Scientist: The target is a DUF465 domain-containing protein from a Candidatus Woesearchaeota archaeon.

Target sequence: MSASHFLRHLAIAYNHFHPIDEHQQFAKRLLIYEKKRLKAEIITQLLSMEARCKIAAHHNNSEELSKLKSKIHALKSRIEGS

Starting antibody Fv, with the heavy chain (HC) and light chain (LC) each numbered sequentially: VH: DVQLQESGPSLVKPSQTLSLTCSVTGDSIAGSIWSWIRKFPGNRLEYMGYVYDEEVILYNPSLKSRISITRDTSKNQYYLDLNSVTTEDTATYYCANLLYFYWGQGTLVTVSA VL: DIVLTQSPATLSVTPGNSVSLSCRASQSVDDELHWYQQKSHESPRLLIKYASQRDSGIPSRFSGSGSGTDFTLSINSVETEDFGMYFCQQGLRFPYTFGGGTKLEIK

The predicted pose of the binder on its target:
């Protein structure tokens, strides 16, 4: 399997988790869930992870993408557990 | 390619408001965080704050009573207003997006009587 | 605020020699530590992102290491174009902060 095909699969999986519409829906759910108490730091962390994933995908950095998938899972669990 | 360009006056008198514009080309400013950073004489860098949207804006506590950062997505611009400036606000001001590591070229603003 | 302490403040080096620049954080920043070079009258130039990842177009003589609180920027065989200011920046906790800088100069 070529690196190009692997990264396409990761990009599809990432977009399924955070498609353009899902990015906005995810951010809106966070704002609704923590409406008056949503901290800008949480939004910044999510946006930072999105940017980092886009950069890693652009550079075909599969090791970075794998690490970020794990970090995104941990962050999502922390937000939902609070 | 995304480019950021600062514009505004290079000289401001003490007690006035310093107002700068960052014009962004190559992508929409909506959906990301847009920052102002300044570098003092002597090479100290200070992160001033950011705007995400009209509800989510954060300022460095050192500046919170004097600073306002706003945006206009229709013009693809965001803005800095720093009130009641003194000579200690003399610095090079940068607009930046630190999520993607975009920096403007910087604009020197001198505050003097 | 997370304080980033860079050392040394000034580093004098003969071109061709190798150097290490230190950045220490007052609390963990995980891998959210970035290194910039800034020459006179220019914007900061990203060298290393996320502690160890060279940005596109950065020469391989630059490398970064560390995590948590202790970070190092290494420059193998310093070239004359490398002289200038070097800053670390943490991107984990608002307000984001910069180190005080290390000036790299010709010995």
């Amino acid at each position: 399997m070529s690196a190009s095909h692997f990264l396409r699969h990761l990009a599809i999986a990432y977009n399924h988790f955070h498609p353009i519409d899902e990015h906005q829906q995810f951010a809106k759910r966070l704002l609704i869930y923590e409406k008056k108490r949503l901290k800008a730091e949480i939004i910044t962390q999510l946006l930072s992870m999105e940017a980092r994933c886009k950069i890693a995908a652009h550079h075909n950095n599969s090791e970075e993408l794998s690490k970020l998938k794990s970090k995104i899972h941990a962050l999502k669990s922390r937000i939902e557990g609070s | 390619d995304v480019q950021l360009q600062e514009s505004g006056p290079s000289l401001v008198k003490p007690s006035q408001t310093l107002s700068l514009t960052c014009s962004v080309t190559g992508d929409s400013i909506a959906g990301s965080i847009w920052s102002w950073i300044r570098k003092f004489p002597g090479n100290r860098l200070e992160y001033m704050g950011y705007v995400y949207d009209e509800e989510v804006i954060l300022y460095n506590p050192s500046l919170k009573s004097r600073i306002s950062i706003t945006r206009d997505t229709s013009k693809n611009q965001y803005y800095l207003d720093l009130n009641s400036v003194t000579t200690e606000d003399t610095a090079t001001y940068y607009c930046a997006n630190l999520l993607y590591f975009y920096w403007g070229q910087g604009t020197l603003v001198t505050v003097s009587a | 605020d997370i304080v980033l302490t860079q050392s040394p403040a000034t580093l004098s080096v003969t071109p061709g020699n190798s150097v290490s620049l230190s950045c220490r954080a007052s609390q963990s920043v995980d891998d959210e530590l970035h290194w910039y070079q800034q020459k006179s009258h220019e914007s900061p130039r990203l060298l290393i992102k996320y502690a160890s990842q060279r940005d596109s177009g950065i020469p391989s003589r630059f490398s970064g290491s560390g995590s948590g609180t202790d970070f190092t920027l290494s420059i193998n065989s310093v070239e004359t174009e490398d002289f200038g200011m070097y800053f670390c920046q943490q991107g984990l906790r608002f307000p984001y902060t910069f180190g005080g800088g290390t000036k790299l100069e010709i010995k």

Every structure and binding outcome here comes from computation, not measurement.

The first round combines HC Y50A, HC Y100G and LC R93E. HC Y50 hydrogen-bonds to target T44 and the A40 backbone, HC Y100 rests against target A51 and I55, and LC R93 grazes target Q45. What's the binding outcome?

Colleague: A large predicted reduction, with no reliable placement on the target, so the starting design stays. Removing both aromatic rings probably strips away useful surface, though the charge reversal could also contribute.

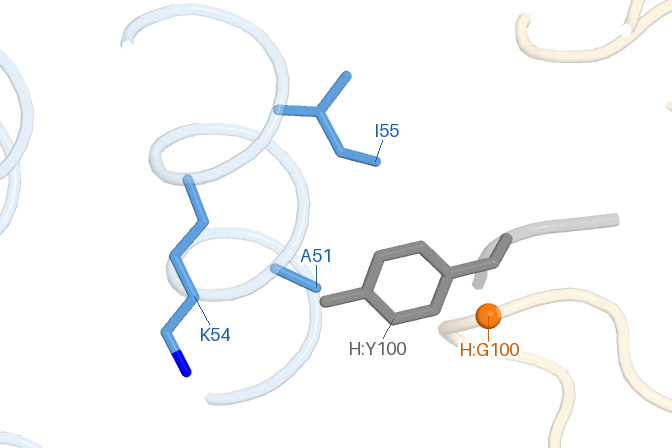
HC Y100G beside target A51, K54 and I55, with the old side chain gray, the new one orange and target residues blue. In every panel, a dashed line is a polar contact in that particular model; only those that persist from model to model count as bonds in the text.

Scientist: What does HC Y50F alone do to binding? It removes the hydroxyl from the tyrosine that bonds to target A40 and T44.

Colleague: It strengthens predicted binding and becomes the best design so far. The phenylalanine loses the hydrogen bonds and only brushes target T44. The contacts don't explain the gain, but those bonds appear dispensable.

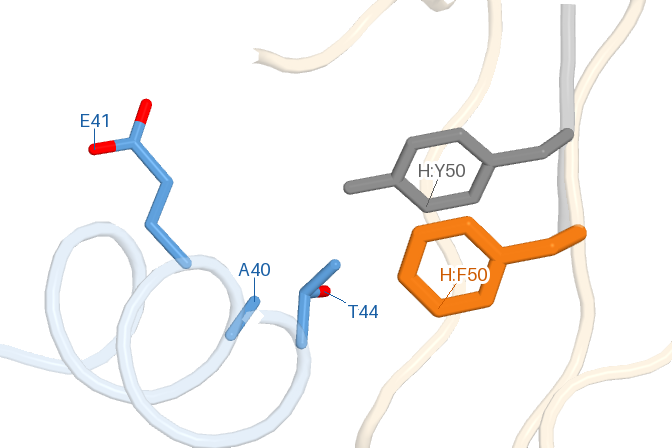
HC Y50F with target A40, E41 and T44.

Scientist: Next come HC G31N, HC E55Y and LC Y50K. HC G31 skims target L47, HC E55 forms a salt bridge with target K39, and LC Y50 lies against target R52. A help, a hindrance, or neither?

Colleague: A major hindrance in the predictions, with no dependable pose, so we drop them. Losing the salt bridge could hurt, as could putting lysine beside a positive arginine, but their effects can't be separated.

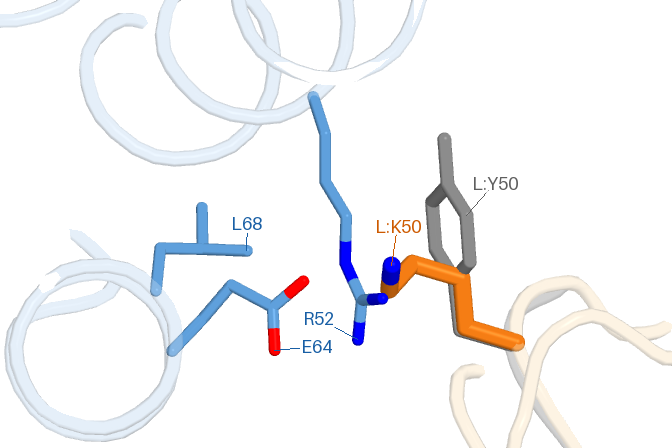
LC Y50K laid onto the earlier pose, with target R52, E64 and L68.

Scientist: HC L99, in CDR-H3, nestles against target L47 and S48. Does HC L99V hold the target more firmly than the best design so far?

Colleague: No, less firmly, as modelled, so leucine stays. Valine keeps the contact with target L47 but loses S48. It is just as suited to a nonpolar patch, but probably too short to cover this one.

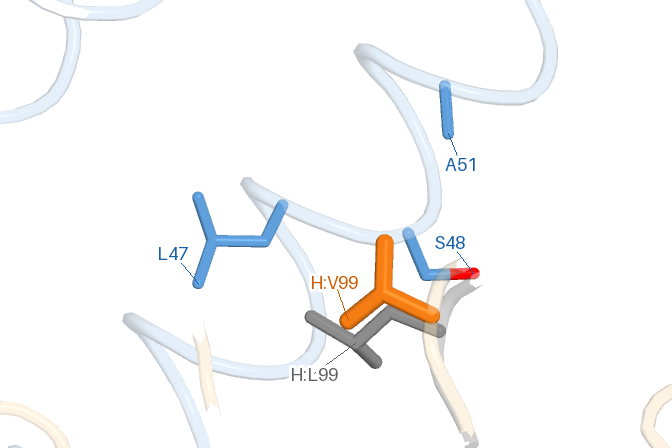
HC L99V with target L47, S48 and A51, the old binder laid onto the new pose.

Scientist: Is LC Y50T favourable or unfavourable? That is the CDR-L2 tyrosine against target R52.

Colleague: It is predicted to be unfavourable, and we keep tyrosine. Threonine still touches target R52, so contact alone seems insufficient. An aromatic ring offers arginine a broad face and a possible cation–π attraction, which threonine cannot supply.

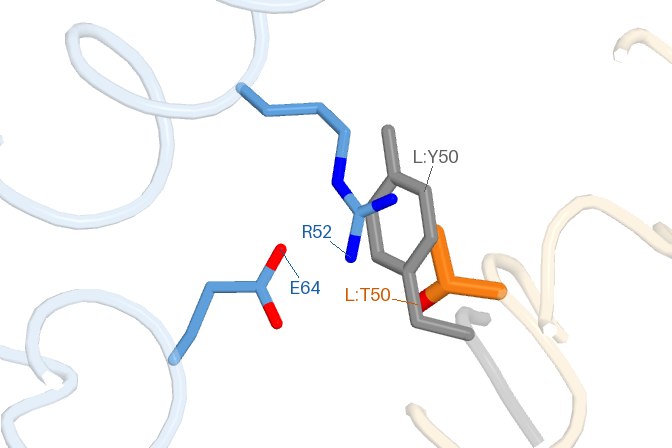
LC Y50T with target R52 and E64.

Scientist: HC Y100, in CDR-H3, covers target A51 and I55. Would the HC Y100K variant bind less well than the best design so far?

Colleague: Yes, it is expected to bind less well, and isn't kept. Lysine finds no lasting contact. Elsewhere, LC Y96 gains a hydrogen bond to target T44, while LC D31 comes near the like-charged target E64. A flexible, charged chain is probably a poor cover for these nonpolar residues.

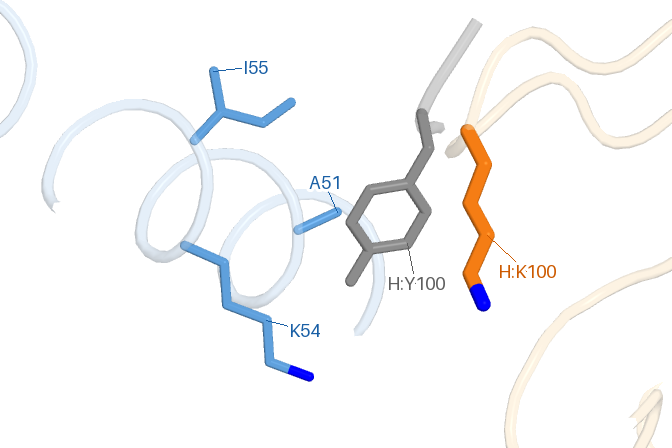
HC Y100K with target A51, K54 and I55.

Scientist: Now take HC I33A, HC V56F, HC L98I and LC L92N together. HC I33 sits against target T44 and L47, HC V56 against target A40 and I43, and the other two have no persistent contact. What's the outcome?

Colleague: A predicted improvement, so all four enter the best design so far. HC A33 only grazes target L47, but HC F56 reaches it while keeping A40 and I43. HC I98 and LC N92 still make no steady contact. HC F101 now meets target I55, and LC E32 loses its salt bridge to target R52. Wider nonpolar coverage may explain the gain, though no single replacement can take the credit.

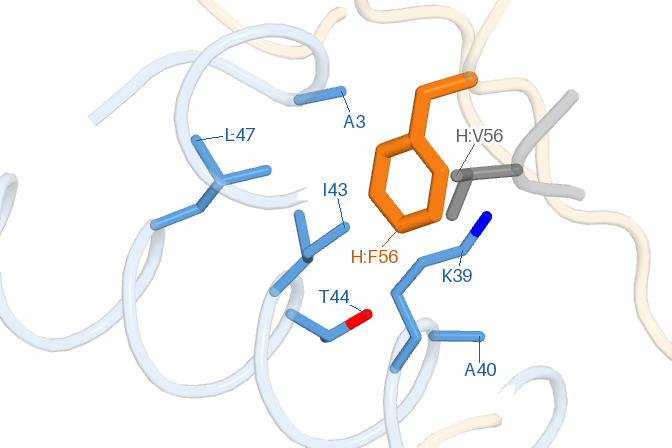
HC V56F with target A40, I43, T44 and L47.

Scientist: LC E32 now only brushes target S48 and R52. What does LC E32N do to binding?

Colleague: Nothing notable; predicted binding holds steady, and glutamate stays. Asparagine just grazes target S48, while LC D30 gains a salt bridge to target K71. With its own bridge already gone, the glutamate probably had little left to lose.

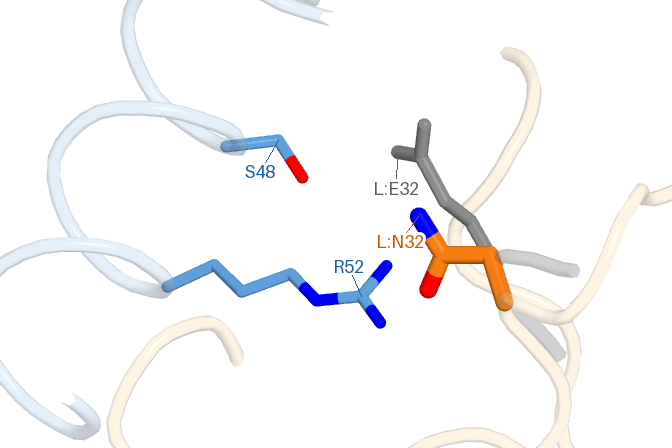
LC E32N with target S48 and R52.

Scientist: What's your verdict on HC L99P, HC F101K and LC Y96Q? HC L99 contacts target L47 and S48, HC F101 contacts target I55, and LC Y96 lightly touches target T44.

Colleague: A severe hindrance, computationally. No convincing pose emerges, and the set is discarded. Proline may distort CDR-H3, and lysine puts a charge where a ring met isoleucine, but neither is tested alone.

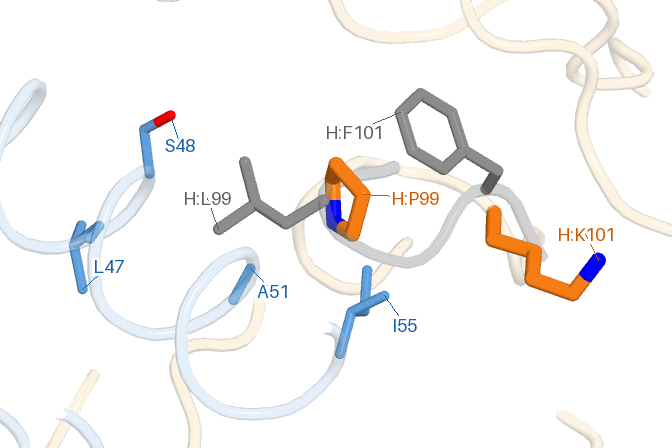
HC L99P and HC F101K with target L47, S48, A51 and I55.

Scientist: HC Y100 currently lies across target A51, K54 and I55. Does HC Y100R give a firmer hold?

Colleague: No, the predicted hold is much weaker, so tyrosine remains. Arginine retains only target A51, and LC D31 loses its salt bridge to target K67. As with lysine, a positive charge probably fits badly on a nonpolar patch bordered by target K54.

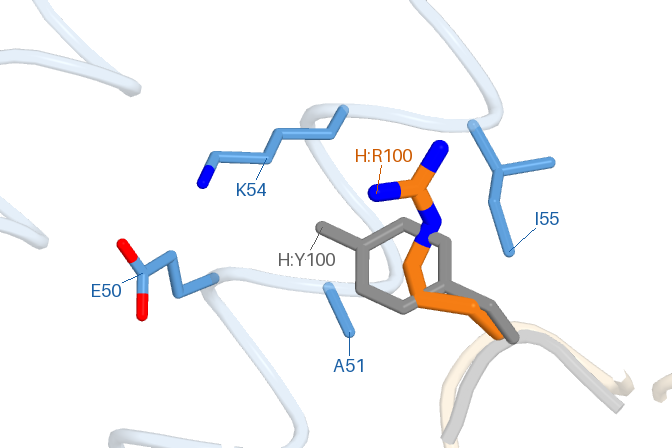
HC Y100R with target E50, A51, K54 and I55.

Scientist: Consider HC L58S, HC F101Y, LC Y50L and LC F94W. The old residues, in that order, meet target A40, I55, R52 and, faintly, T44. Favourable or unfavourable?

Colleague: Strongly unfavourable in the model, which can't settle on a pose, so none is kept. Serine offers less nonpolar surface, and leucine removes the ring beside target R52. The two enlarged rings might also crowd the interface, so the cause stays open.

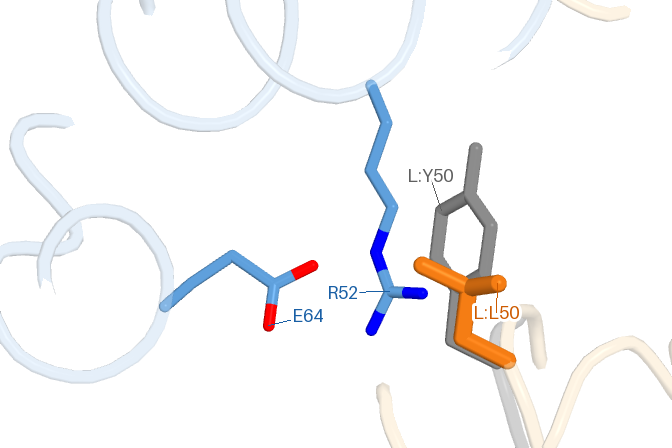
LC Y50L laid onto the earlier pose, with target R52 and E64.

Scientist: HC F50 now leans on target L47. Would restoring tyrosine with HC F50Y bind less well than the best design so far?

Colleague: No, about as well by prediction, so phenylalanine stays for now. Tyrosine hydrogen-bonds to target T44 and sits against both T44 and L47, while HC F56 loses L47. Those changes may offset each other, and either ring seems acceptable in this setting.

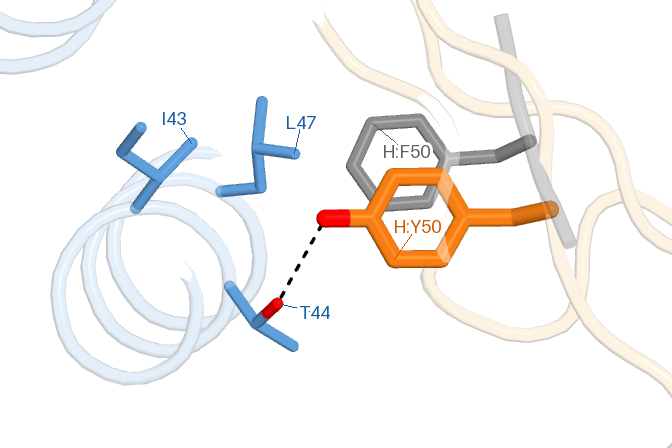
HC F50Y with target I43, T44 and L47.

Scientist: What's the outcome of HC F101S, LC K49H and LC Y96F? HC F101 rests on target I55, the framework residue LC K49 skims that same isoleucine, and LC Y96 skims target T44.

Colleague: A steep reduction in predicted binding, without a trustworthy pose, so the best design so far is unchanged. Serine may leave target I55 exposed, although the light-chain replacements could share the blame.

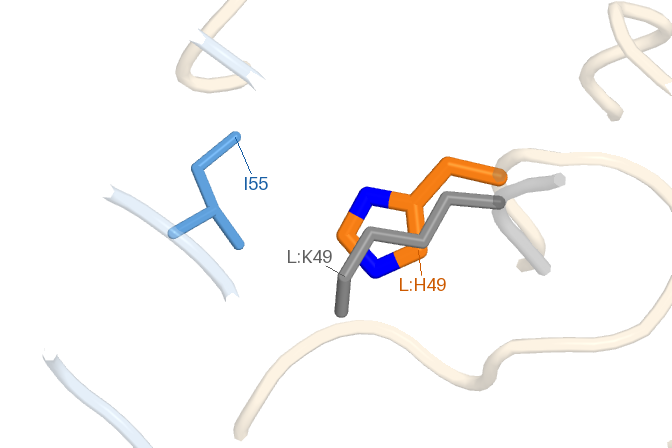
LC K49H laid onto the earlier pose, with target I55.

Scientist: What does LC Y50D do, putting an acid in place of the ring against target R52?

Colleague: It greatly weakens predicted binding, leaving no clear pose, and is dropped. Aspartate might seem a natural partner for arginine, but it is short, and target E64 nearby could repel it. Together with threonine, this suggests that the broad ring is what the site needs.

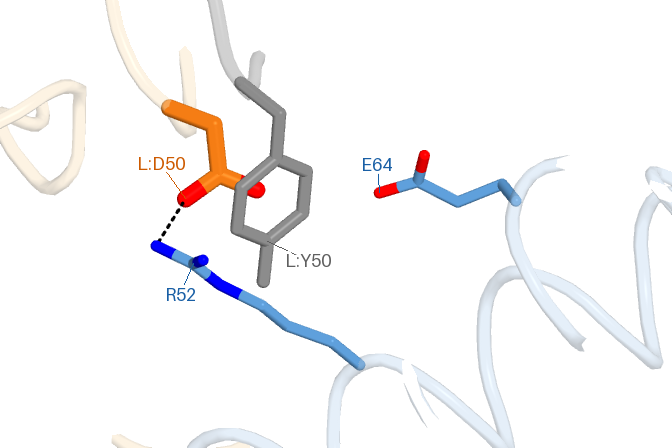
LC Y50D with target R52 and E64.

Scientist: Are HC L99I, HC F101I and LC Y50W a help, a hindrance, or neither? HC L99 touches target L47 and S48, HC F101 touches target I55, and LC Y50 touches target R52.

Colleague: A large predicted hindrance, with no credible placement, so we leave them out. All three remain hydrophobic or aromatic, which suggests that shape matters too. Isoleucine branches close to the backbone and tryptophan is bulkier than tyrosine, but the culprit can't be singled out.

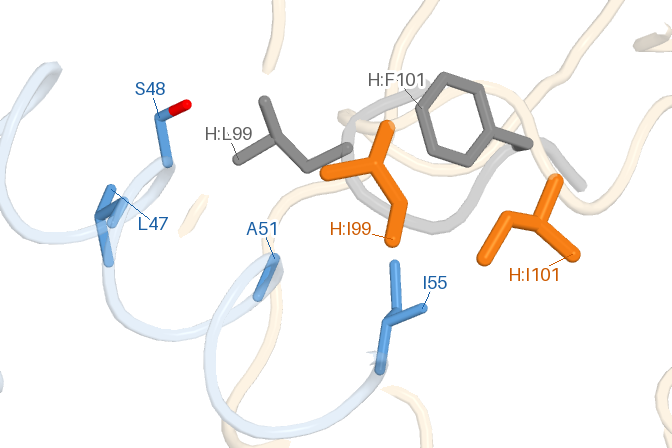
HC L99I and HC F101I laid onto the earlier pose, with target L47, S48, A51 and I55.

Scientist: HC S32 and HC D53 have no lasting contact with the target, and HC F50 meets target L47. Do HC S32Q, HC F50Y and HC D53S together bind more firmly?

Colleague: Yes, more firmly in the prediction, and all three are kept. HC Y50 hydrogen-bonds to target T44 and keeps L47, which HC F56 loses. HC S53 brushes target M1, and HC Q32 makes no steady contact. Since HC F50Y alone was neutral, the other replacements probably contribute, perhaps by adjusting the loops, but the contacts don't show how.

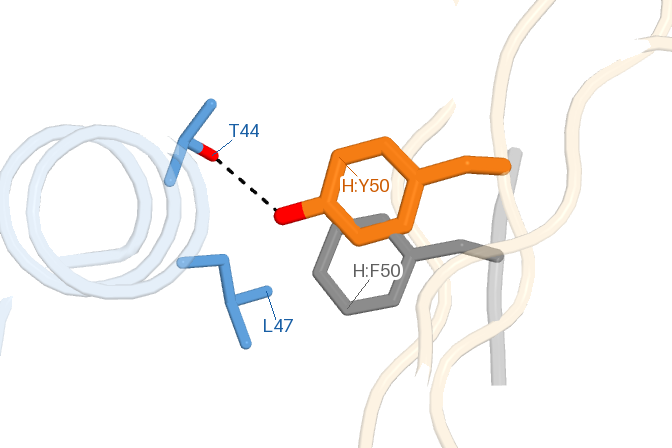
HC F50Y with target T44 and L47.

Scientist: Which design is best overall?

Colleague: That one. It carries HC S32Q, I33A, D53S, V56F and L98I, plus LC L92N, with HC Y50 as it began. It is predicted to bind far better than the start, with moderate confidence in the modelled interface.

Final sequences: VH: DVQLQESGPSLVKPSQTLSLTCSVTGDSIAGQAWSWIRKFPGNRLEYMGYVYSEEFILYNPSLKSRISITRDTSKNQYYLDLNSVTTEDTATYYCANILYFYWGQGTLVTVSA VL: DIVLTQSPATLSVTPGNSVSLSCRASQSVDDELHWYQQKSHESPRLLIKYASQRDSGIPSRFSGSGSGTDFTLSINSVETEDFGMYFCQQGNRFPYTFGGGTKLEIK

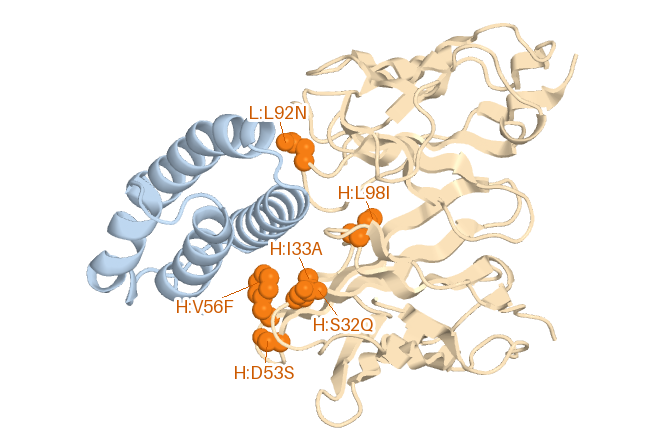
The final complex, with the target pale blue, the binder pale orange and side chains that differ from the start as orange spheres.

Scientist: So what does this target want from a binder?

Colleague: The predictions favor well-fitted nonpolar cover along the target helix from A40 to I55. HC F56 and L58 cover target A40, with the phenylalanine also reaching I43. HC Y52 meets target F6 and L47 and hydrogen-bonds to H5, while LC F94 rests on target T44. At HC position 50, either tyrosine or phenylalanine can serve. In CDR-H3, they favor leucine at 99 for target L47 and S48, and tyrosine at 100 for target A51, K54 and I55. HC F101 also covers I55, though it was never changed alone.

On the polar side, they favor LC Y50 against target R52. The modelled interface also has LC D31 bridging to target R52, K67 and K71, and LC Q53 hydrogen-bonding to target E64, though neither was varied. The predictions argue against shortening HC L99, placing a positive charge at HC position 100, or trading LC Y50 for a small polar or acidic side chain.